The surface this nanobody covers is a patchwork of helices and loops, both greasy and polar, on an AAA family ATPase from Propionivibrio. All structures and binding effects described here come from prediction, not from laboratory measurement.

Target: MTVITISREFGSGGDLLAEKVAHALGYHLVDKAFVSAVLGQYGLSEFDSEYEKQPGFWEGFDTEKAARRDTMVRMLNQVVRAVARHGNVVILGRSGYAILAGLADVLHVRLQAPLDDRIELVRYEMSLSLIEARALVEEKDKVRKAFIESFYRVPWESSHAFDIALNTSRISVDVASDWVVQAARLPACNLDVKMTTRQLEIDAVMQQAVSEKLRCPTEHT

Starting binder: QVQLVESGGGLVQAGGSLRLSCAASESISSFYFVGWFRQAPGPEREFVATINFVIDTTYYRNSVKGRFTISRDNAKNTVYLQMNNMKPEDTAVYYCAASNHINGFYVSAVDYWGQGTQVTVSS

Computed backbone of the complex, before any changes:
Amino acid sequence: MTVITISREFGSGGDLLAEKVAHALGYHLVDKAFVSAVLGQYGLSEFDSEYEKQPGFWEGFDTEKAARRDTMVRMLNQVVRAVARHGNVVILGRSGYAILAGLADVLHVRLQAPLDDRIELVRYEMSLSLIEARALVEEKDKVRKAFIESFYRVPWESSHAFDIALNTSRISVDVASDWVVQAARLPACNLDVKMTTRQLEIDAVMQQAVSEKLRCPTEHT
Amino acid sequence: QVQLVESGGGLVQAGGSLRLSCAASESISSFYFVGWFRQAPGPEREFVATINFVIDTTYYRNSVKGRFTISRDNAKNTVYLQMNNMKPEDTAVYYCAASNHINGFYVSAVDYWGQGTQVTVSS
Repeated sequence: MTVITISREFGSGGDLLAEKVAHALGYHLVDKAFVSAVLGQYGLSEFDSEYEKQPGFWEGFDTEKAARRDTMVRMLNQVVRAVARHGNVVILGRSGYAILAGLADVLHVRLQAPLDDRIELVRYEMSLSLIEARALVEEKDKVRKAFIESFYRVPWESSHAFDIALNTSRISVDVASDWVVQAARLPACNLDVKMTTRQLEIDAVMQQAVSEKLRCPTEHT
Repeated sequence: QVQLVESGGGLVQAGGSLRLSCAASESISSFYFVGWFRQAPGPEREFVATINFVIDTTYYRNSVKGRFTISRDNAKNTVYLQMNNMKPEDTAVYYCAASNHINGFYVSAVDYWGQGTQVTVSS
């Protein structure tokens, strides 16, 4: 597999898993900061900041913002497809499992854990009260669910969309990382006749922007 | 009851062009995918090209990329396959296919099939 997508519930250890898998494979980690940097080159830098500053931002958008939101989602799809076309990437969130569905060289992974376990982890890691931690976890998951279901018409919790689904309250992130790395290294047959990331058609300007970002980890925007 | 009706098949010389049409009885944008598969004598149906209506993009089998173009006319509920620089290997029955599944590249994911139209490329 040349591409791995990681979808996760908030507080399930998905960020750490993505880092470990990318490191073990020698792949680039493509996260929200990467995507925001590329979108910023197109004058769409508010995508990430509005998401981070306004809980429920994607839920219940008014009609005045609908056209701008549609433009941002289309650009997100193009960035995700461009990094996948480049290959050797781990894509953390960013609707990767929906955008790249059905491609034979992409491994789709989901992390989840019981709500109470995720609340306790967030409470500890972020030094929040129980009330604050619960509100944050529930809001982050609600925003992610609303975004996927509104723009990609797929269930956010659907097990059918993933090759691997892991409960990280029972399976440590280290063990989960090892299993994902092993799955990514499995030999694949008949890739020359299957749909893969190699057939994705990418706008030349987007391809250049993504390629420059993936070539130099210290490259300035 | 979704109905898909193909037209535009026929005989063409190698290097020639044909355009296939698939008219749907419902709005084509209500599906996740609408596209084309083909079946030569003996082998199973194979993916040719499709439109993903949710992320608004197109996909092509590698062997037809650059020669075939898929397009749509939402007002006519029609998807087209423009086939240029045709080769004898393109000879097959071409099927319009529609799917509500997120994975539109596999026969098993197709919810609705057209009756098929024969395309023959002579050398």

Numbering runs sequentially along each chain, without an antibody scheme. Initially, the binder's CDR1 meets target residues Tyr152 to Val154, CDR2 reaches Asn77, Arg81 and Ile99, and CDR3 lies against the target loop around Gly102. Each trial mutates the best binder so far, called the reference.

Introducing p.Asn103Gln into CDR3 increases the predicted affinity. Asn103 packs against the target's Gly102 and hydrogen-bonds to its backbone. Glutamine keeps the packing without the bond, and the binder's Tyr106 now also rests on Gly102. The longer amide may let the loop settle more comfortably. This design becomes the reference.

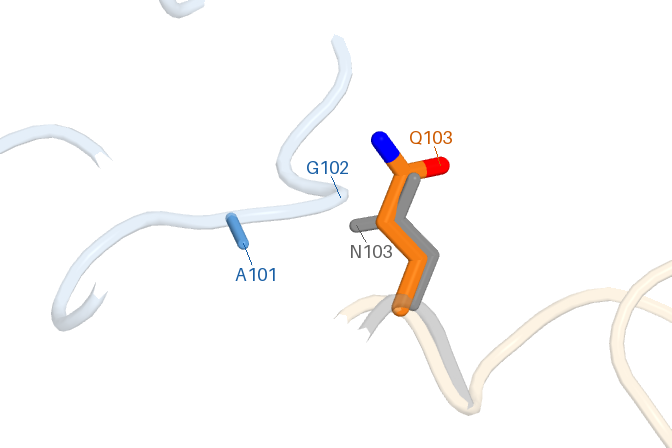
Close-up of p.Asn103Gln by target Ala101 and Gly102, with the old side chain gray, the new one orange and target residues blue. The close-ups each come from a single predicted structure, whose polar contacts are dashed; some don't hold up in repeat predictions, and the text doesn't count them.

With p.Tyr32His in CDR1, the complex is likely much looser than with the reference. Tyr32 hydrogen-bonds to the backbone of target Tyr152 and packs on Val154, whereas the shorter histidine only grazes them. New contacts, from binder Ser29 to target Arg153 and binder Ile102 to target Tyr97, evidently do not compensate.

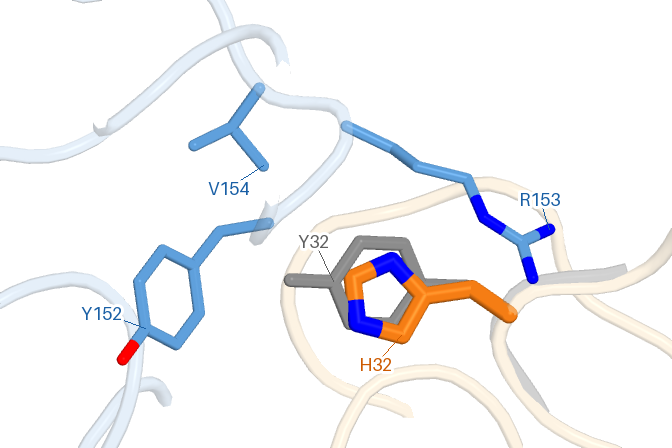
Close-up of p.Tyr32His with target Tyr152, Arg153 and Val154.

Once p.Tyr32His and the CDR2 mutation p.Tyr59Val are introduced together, the binder is predicted to become far weaker. His32 again makes little contact. Tyr59 hydrogen-bonds to target Arg81 and packs on Met195 and Leu200, while valine merely brushes Met195. Since histidine alone is already costly, this says little about valine.

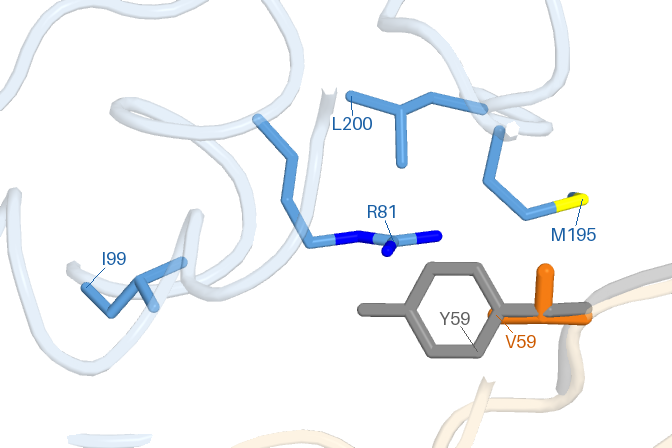
Close-up of p.Tyr59Val with target Arg81, Ile99, Met195 and Leu200.

If p.Tyr32His is paired with p.Asn52Asp in CDR2, the design should come out behind the reference. His32 now only skims target Ala101, and neither asparagine nor aspartate at binder position 52 touches the target steadily. The setback is smaller than with histidine alone, which the contacts do not explain.

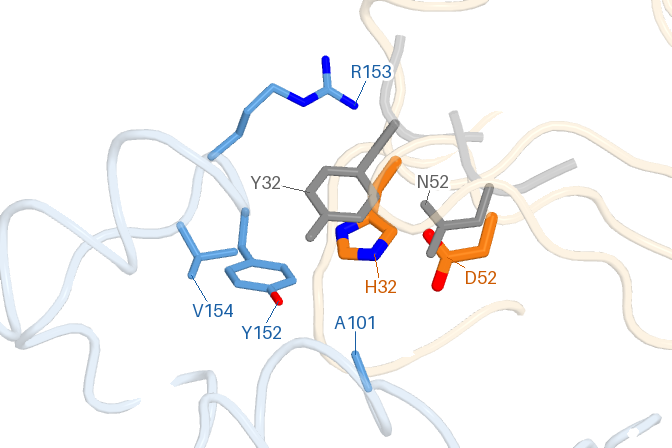
Close-up of p.Tyr32His and p.Asn52Asp with target Ala101, Tyr152, Arg153 and Val154.

Computationally, the binder carrying p.Tyr59Val and the CDR3 mutation p.His101Asn binds more favorably than the reference. Val59 gives up tyrosine's bond to target Arg81 and packs on Met195 and Gln199. Binder position 101 has no steady contact before or after. The pose shifts: the binder's Phe33 settles on target Ala101, Gly102 and Met195, while Tyr32 loses its backbone bond to the target. A smaller residue at 59 may permit this reseating, but neither mutation can be credited alone. Both enter the reference.

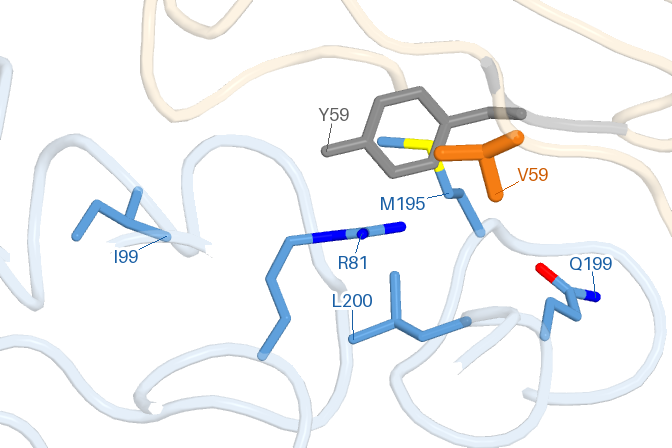
Close-up of p.Tyr59Val with target Arg81, Ile99, Met195, Gln199 and Leu200.

Introducing p.Tyr32His into this new reference sharply decreases the predicted affinity. Tyr32 here packs on target Val154, which histidine scarcely reaches, and neighboring Phe33 loses its new packing too. The tyrosine's hydrogen bond is already absent in this pose, so its larger ring probably matters in its own right.

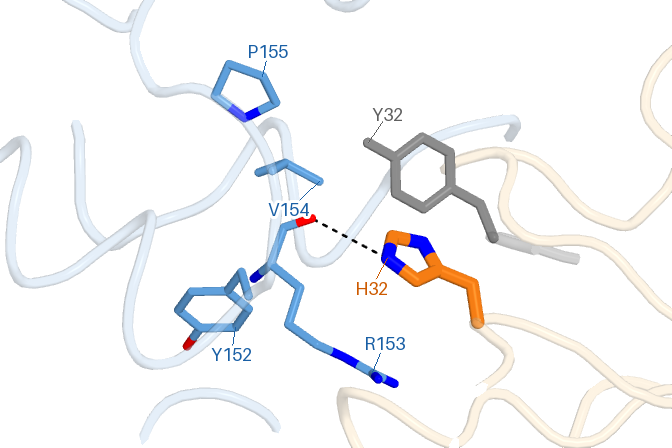
Close-up of p.Tyr32His with target Tyr152, Arg153, Val154 and Pro155.

The complex bearing p.Val59Leu is likely far looser than that of the reference. Leucine keeps valine's contacts with target Met195 and Gln199 and adds Leu200. Elsewhere, however, the binder's Tyr32 leaves target Val154, its Phe33 leaves Ala101, and its framework Phe47 loses a backbone hydrogen bond with Val193. Extra bulk seems to lever the binder out of position, so a local gain can be a net loss.

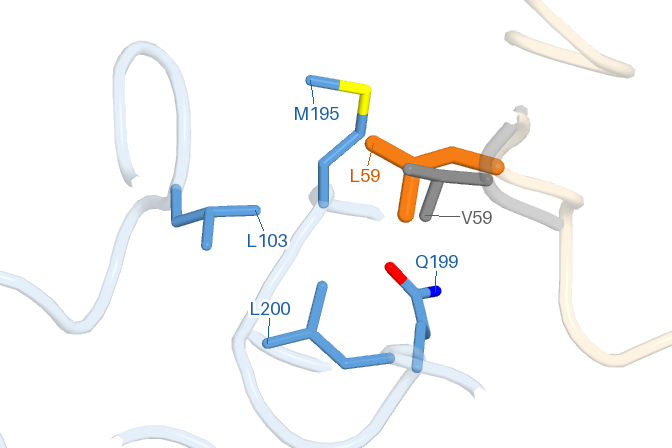
Close-up of p.Val59Leu with target Leu103, Met195, Gln199 and Leu200.

Once p.Tyr106Lys is introduced into CDR3, the binder becomes tighter in the model. Tyr106 by now hardly touches the target, just brushing Lys194. The new lysine packs along target Gly102 and Leu103, hydrogen-bonds to the backbone of target Val106 and forms a salt bridge with Asp163. A flexible chain with a positive tip suits this acidic site, apparently outweighing some packing lost by binder Phe33 and Val54. The mutation is carried forward.

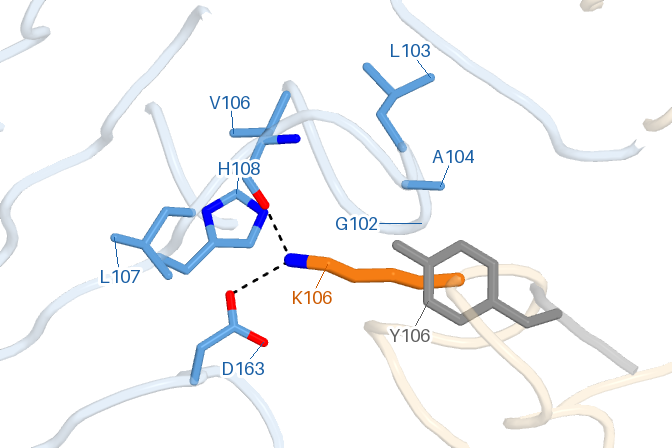
Close-up of p.Tyr106Lys with target Gly102, Leu103, Val106 and Asp163, the old binder laid onto the new pose.

If p.Phe53Trp in CDR2 and p.Phe105Tyr in CDR3 are tested together, they should finish far behind the reference. Phe53 only grazes target Arg153, and Phe105 only grazes Gly102 and Met195. The variant cannot be placed reliably on the target. Both rings grow, so crowding is conceivable, but their effects cannot be separated.

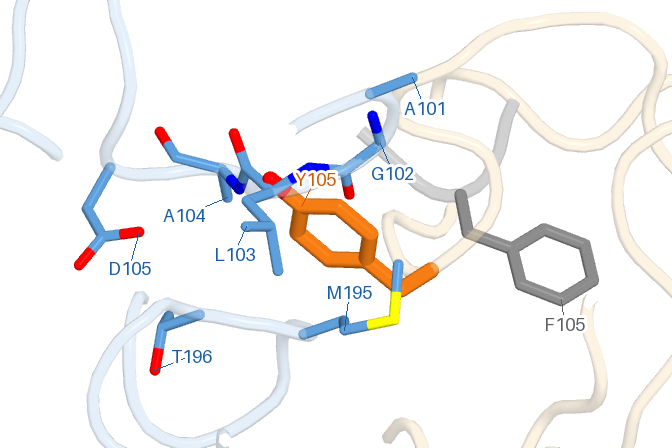
Close-up of p.Phe105Tyr near target Gly102 and Met195, the variant laid onto the earlier pose.

Computationally, the binder carrying p.Ile55Thr in CDR2 binds much less favorably than the reference. Ile55 packs against target Asn77, Ile99 and Tyr152, and with threonine no dependable pose emerges. A smaller, polar side chain probably leaves this largely hydrophobic patch poorly covered.

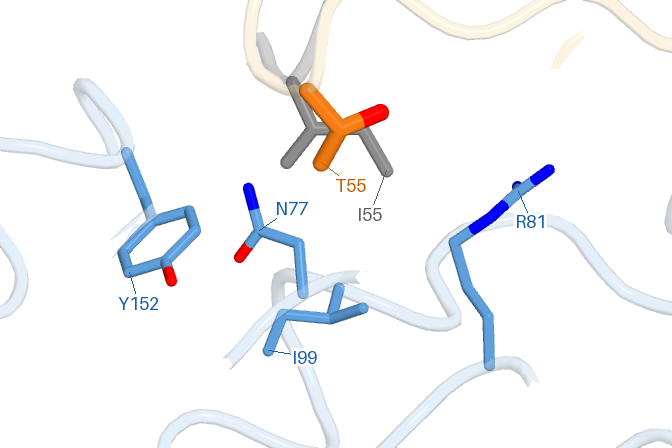
Close-up of p.Ile55Thr with target Asn77, Arg81, Ile99 and Tyr152.

Introducing p.Gly104Asn into CDR3 lowers the predicted affinity. The glycine lightly touches target Gly102, asparagine finds no steady partner, and the binder's Ile102 loses its packing on target Ala101 and Ala161. Glycine may allow a backbone shape that holds this neighbor in place.

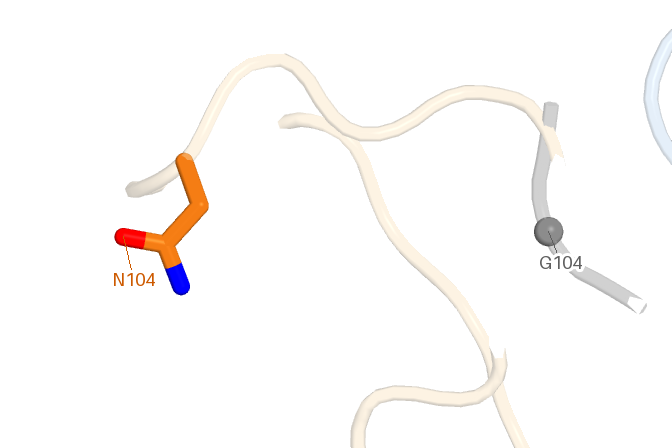
Close-up of p.Gly104Asn, the old binder laid onto the new pose, with no target residue near enough to draw.

With p.Asn101Leu in CDR3, the complex is likely much looser than with the reference. Asn101 makes only glancing contact with target His160, yet the leucine variant has no trustworthy pose. So little contact cannot explain the loss; the loop's own shape may favor a polar residue here.

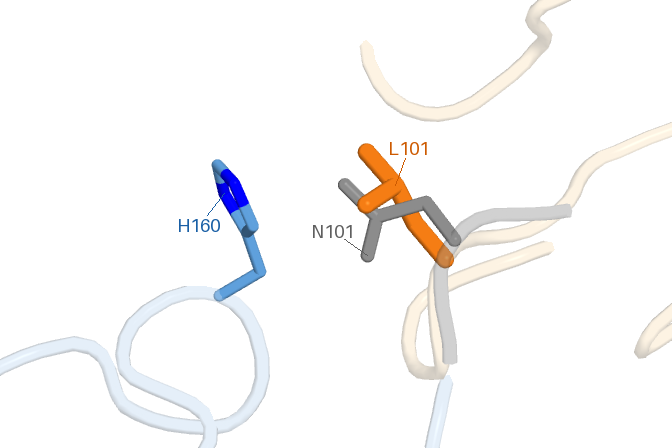
Close-up of p.Asn101Leu with target His160, the variant laid onto the earlier pose.

Once p.Phe33Leu is introduced into CDR1, the binder is expected to become far weaker. Phe33 lies on target Ala101 and Gly102, while the leucine variant cannot be docked with confidence. Those small residues expose a stretch of backbone that a flat ring plausibly covers better than a branched chain.

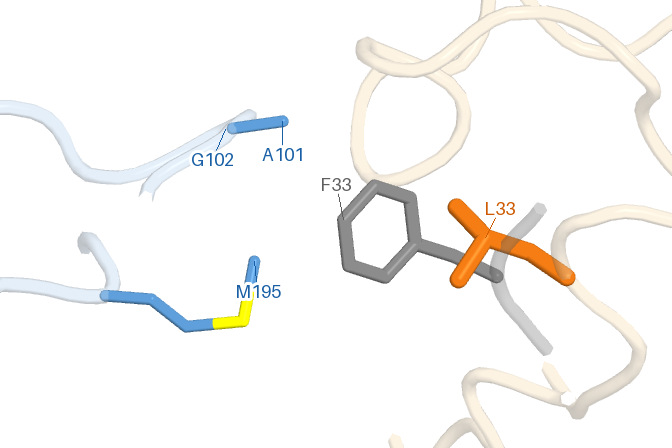
Close-up of p.Phe33Leu with target Ala101, Gly102 and Met195.

If p.Thr58Lys in CDR2 is tested, it should fall well behind the reference. Threonine and lysine alike barely reach target Arg81, so the contacts leave this unexplained. Repulsion between the positive charges is one possibility.

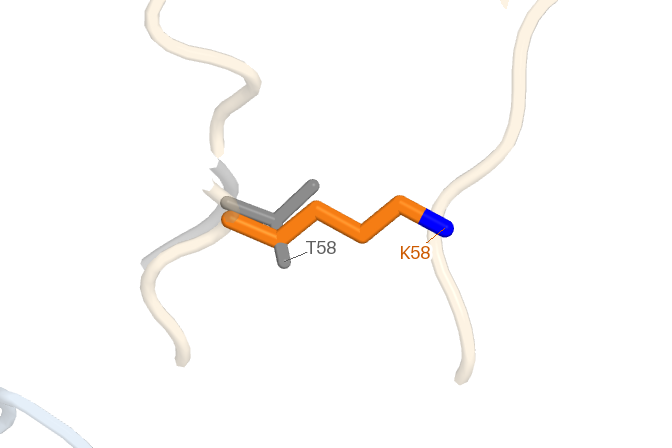
Close-up of p.Thr58Lys, with no target residue near enough to draw.

Computationally, the binder carrying p.Phe33Tyr in CDR1 and p.Ile102Glu in CDR3 binds far less favorably than the reference. Phe33 packs on target Ala101 and Gly102, and Ile102 on target Ala101, Val154 and Ala161; the variant yields no credible pose. Adding a hydroxyl and a charge against these nonpolar residues may be costly, though neither can be blamed alone.

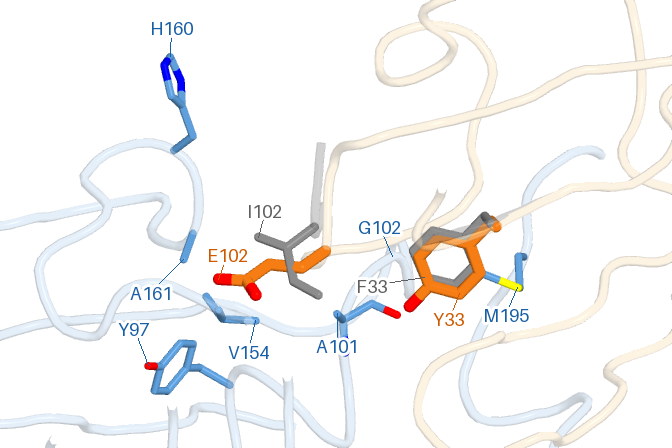
Close-up of p.Ile102Glu and p.Phe33Tyr with target Ala101, Gly102, Val154 and Ala161, the variant laid onto the earlier pose.

The best design overall combines p.Tyr59Val, p.His101Asn, p.Asn103Gln and p.Tyr106Lys. It is predicted to bind far better than the starting nanobody, with a confidently modelled interface.

Final binder: QVQLVESGGGLVQAGGSLRLSCAASESISSFYFVGWFRQAPGPEREFVATINFVIDTTVYRNSVKGRFTISRDNAKNTVYLQMNNMKPEDTAVYYCAASNNIQGFKVSAVDYWGQGTQVTVSS

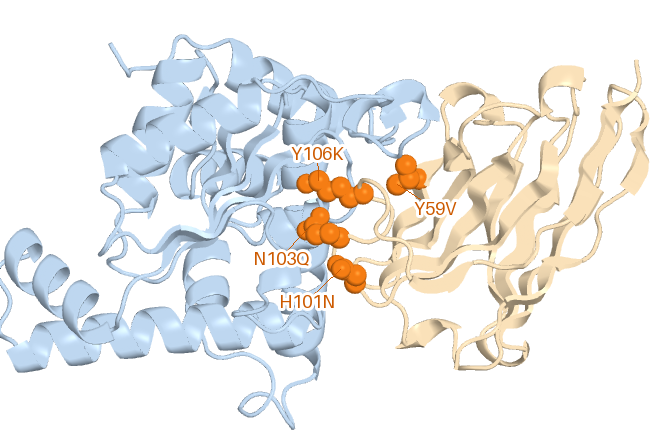
The whole final complex, with the target pale blue, the binder pale orange and side chains that differ from the start as orange spheres.

Against this target, the predictions favor hydrophobic packing flanked by well-placed polar groups. The binder's aromatic Tyr32 sits by target Arg153, and its Phe33 covers target Ala101 and Gly102. Binder Ile55 fills the patch at target Ile99 and Tyr152, binder Ile102 meets target Val154 and Ala161, and compact Val59 fits against target Met195 and Gln199, with the framework reaching along the same stretch. In CDR3, Gln103 ends up hydrogen-bonding to target His108 and the backbones of Gly102 and Ala161, while Lys106 supplies a positive charge for target Asp163. The predictions discourage histidine at binder position 32, leucine at 33, 59 or 101, threonine at 55, lysine at 58 and asparagine in place of Gly104. Even residues that scarcely touch the target can matter, perhaps because they position those that do.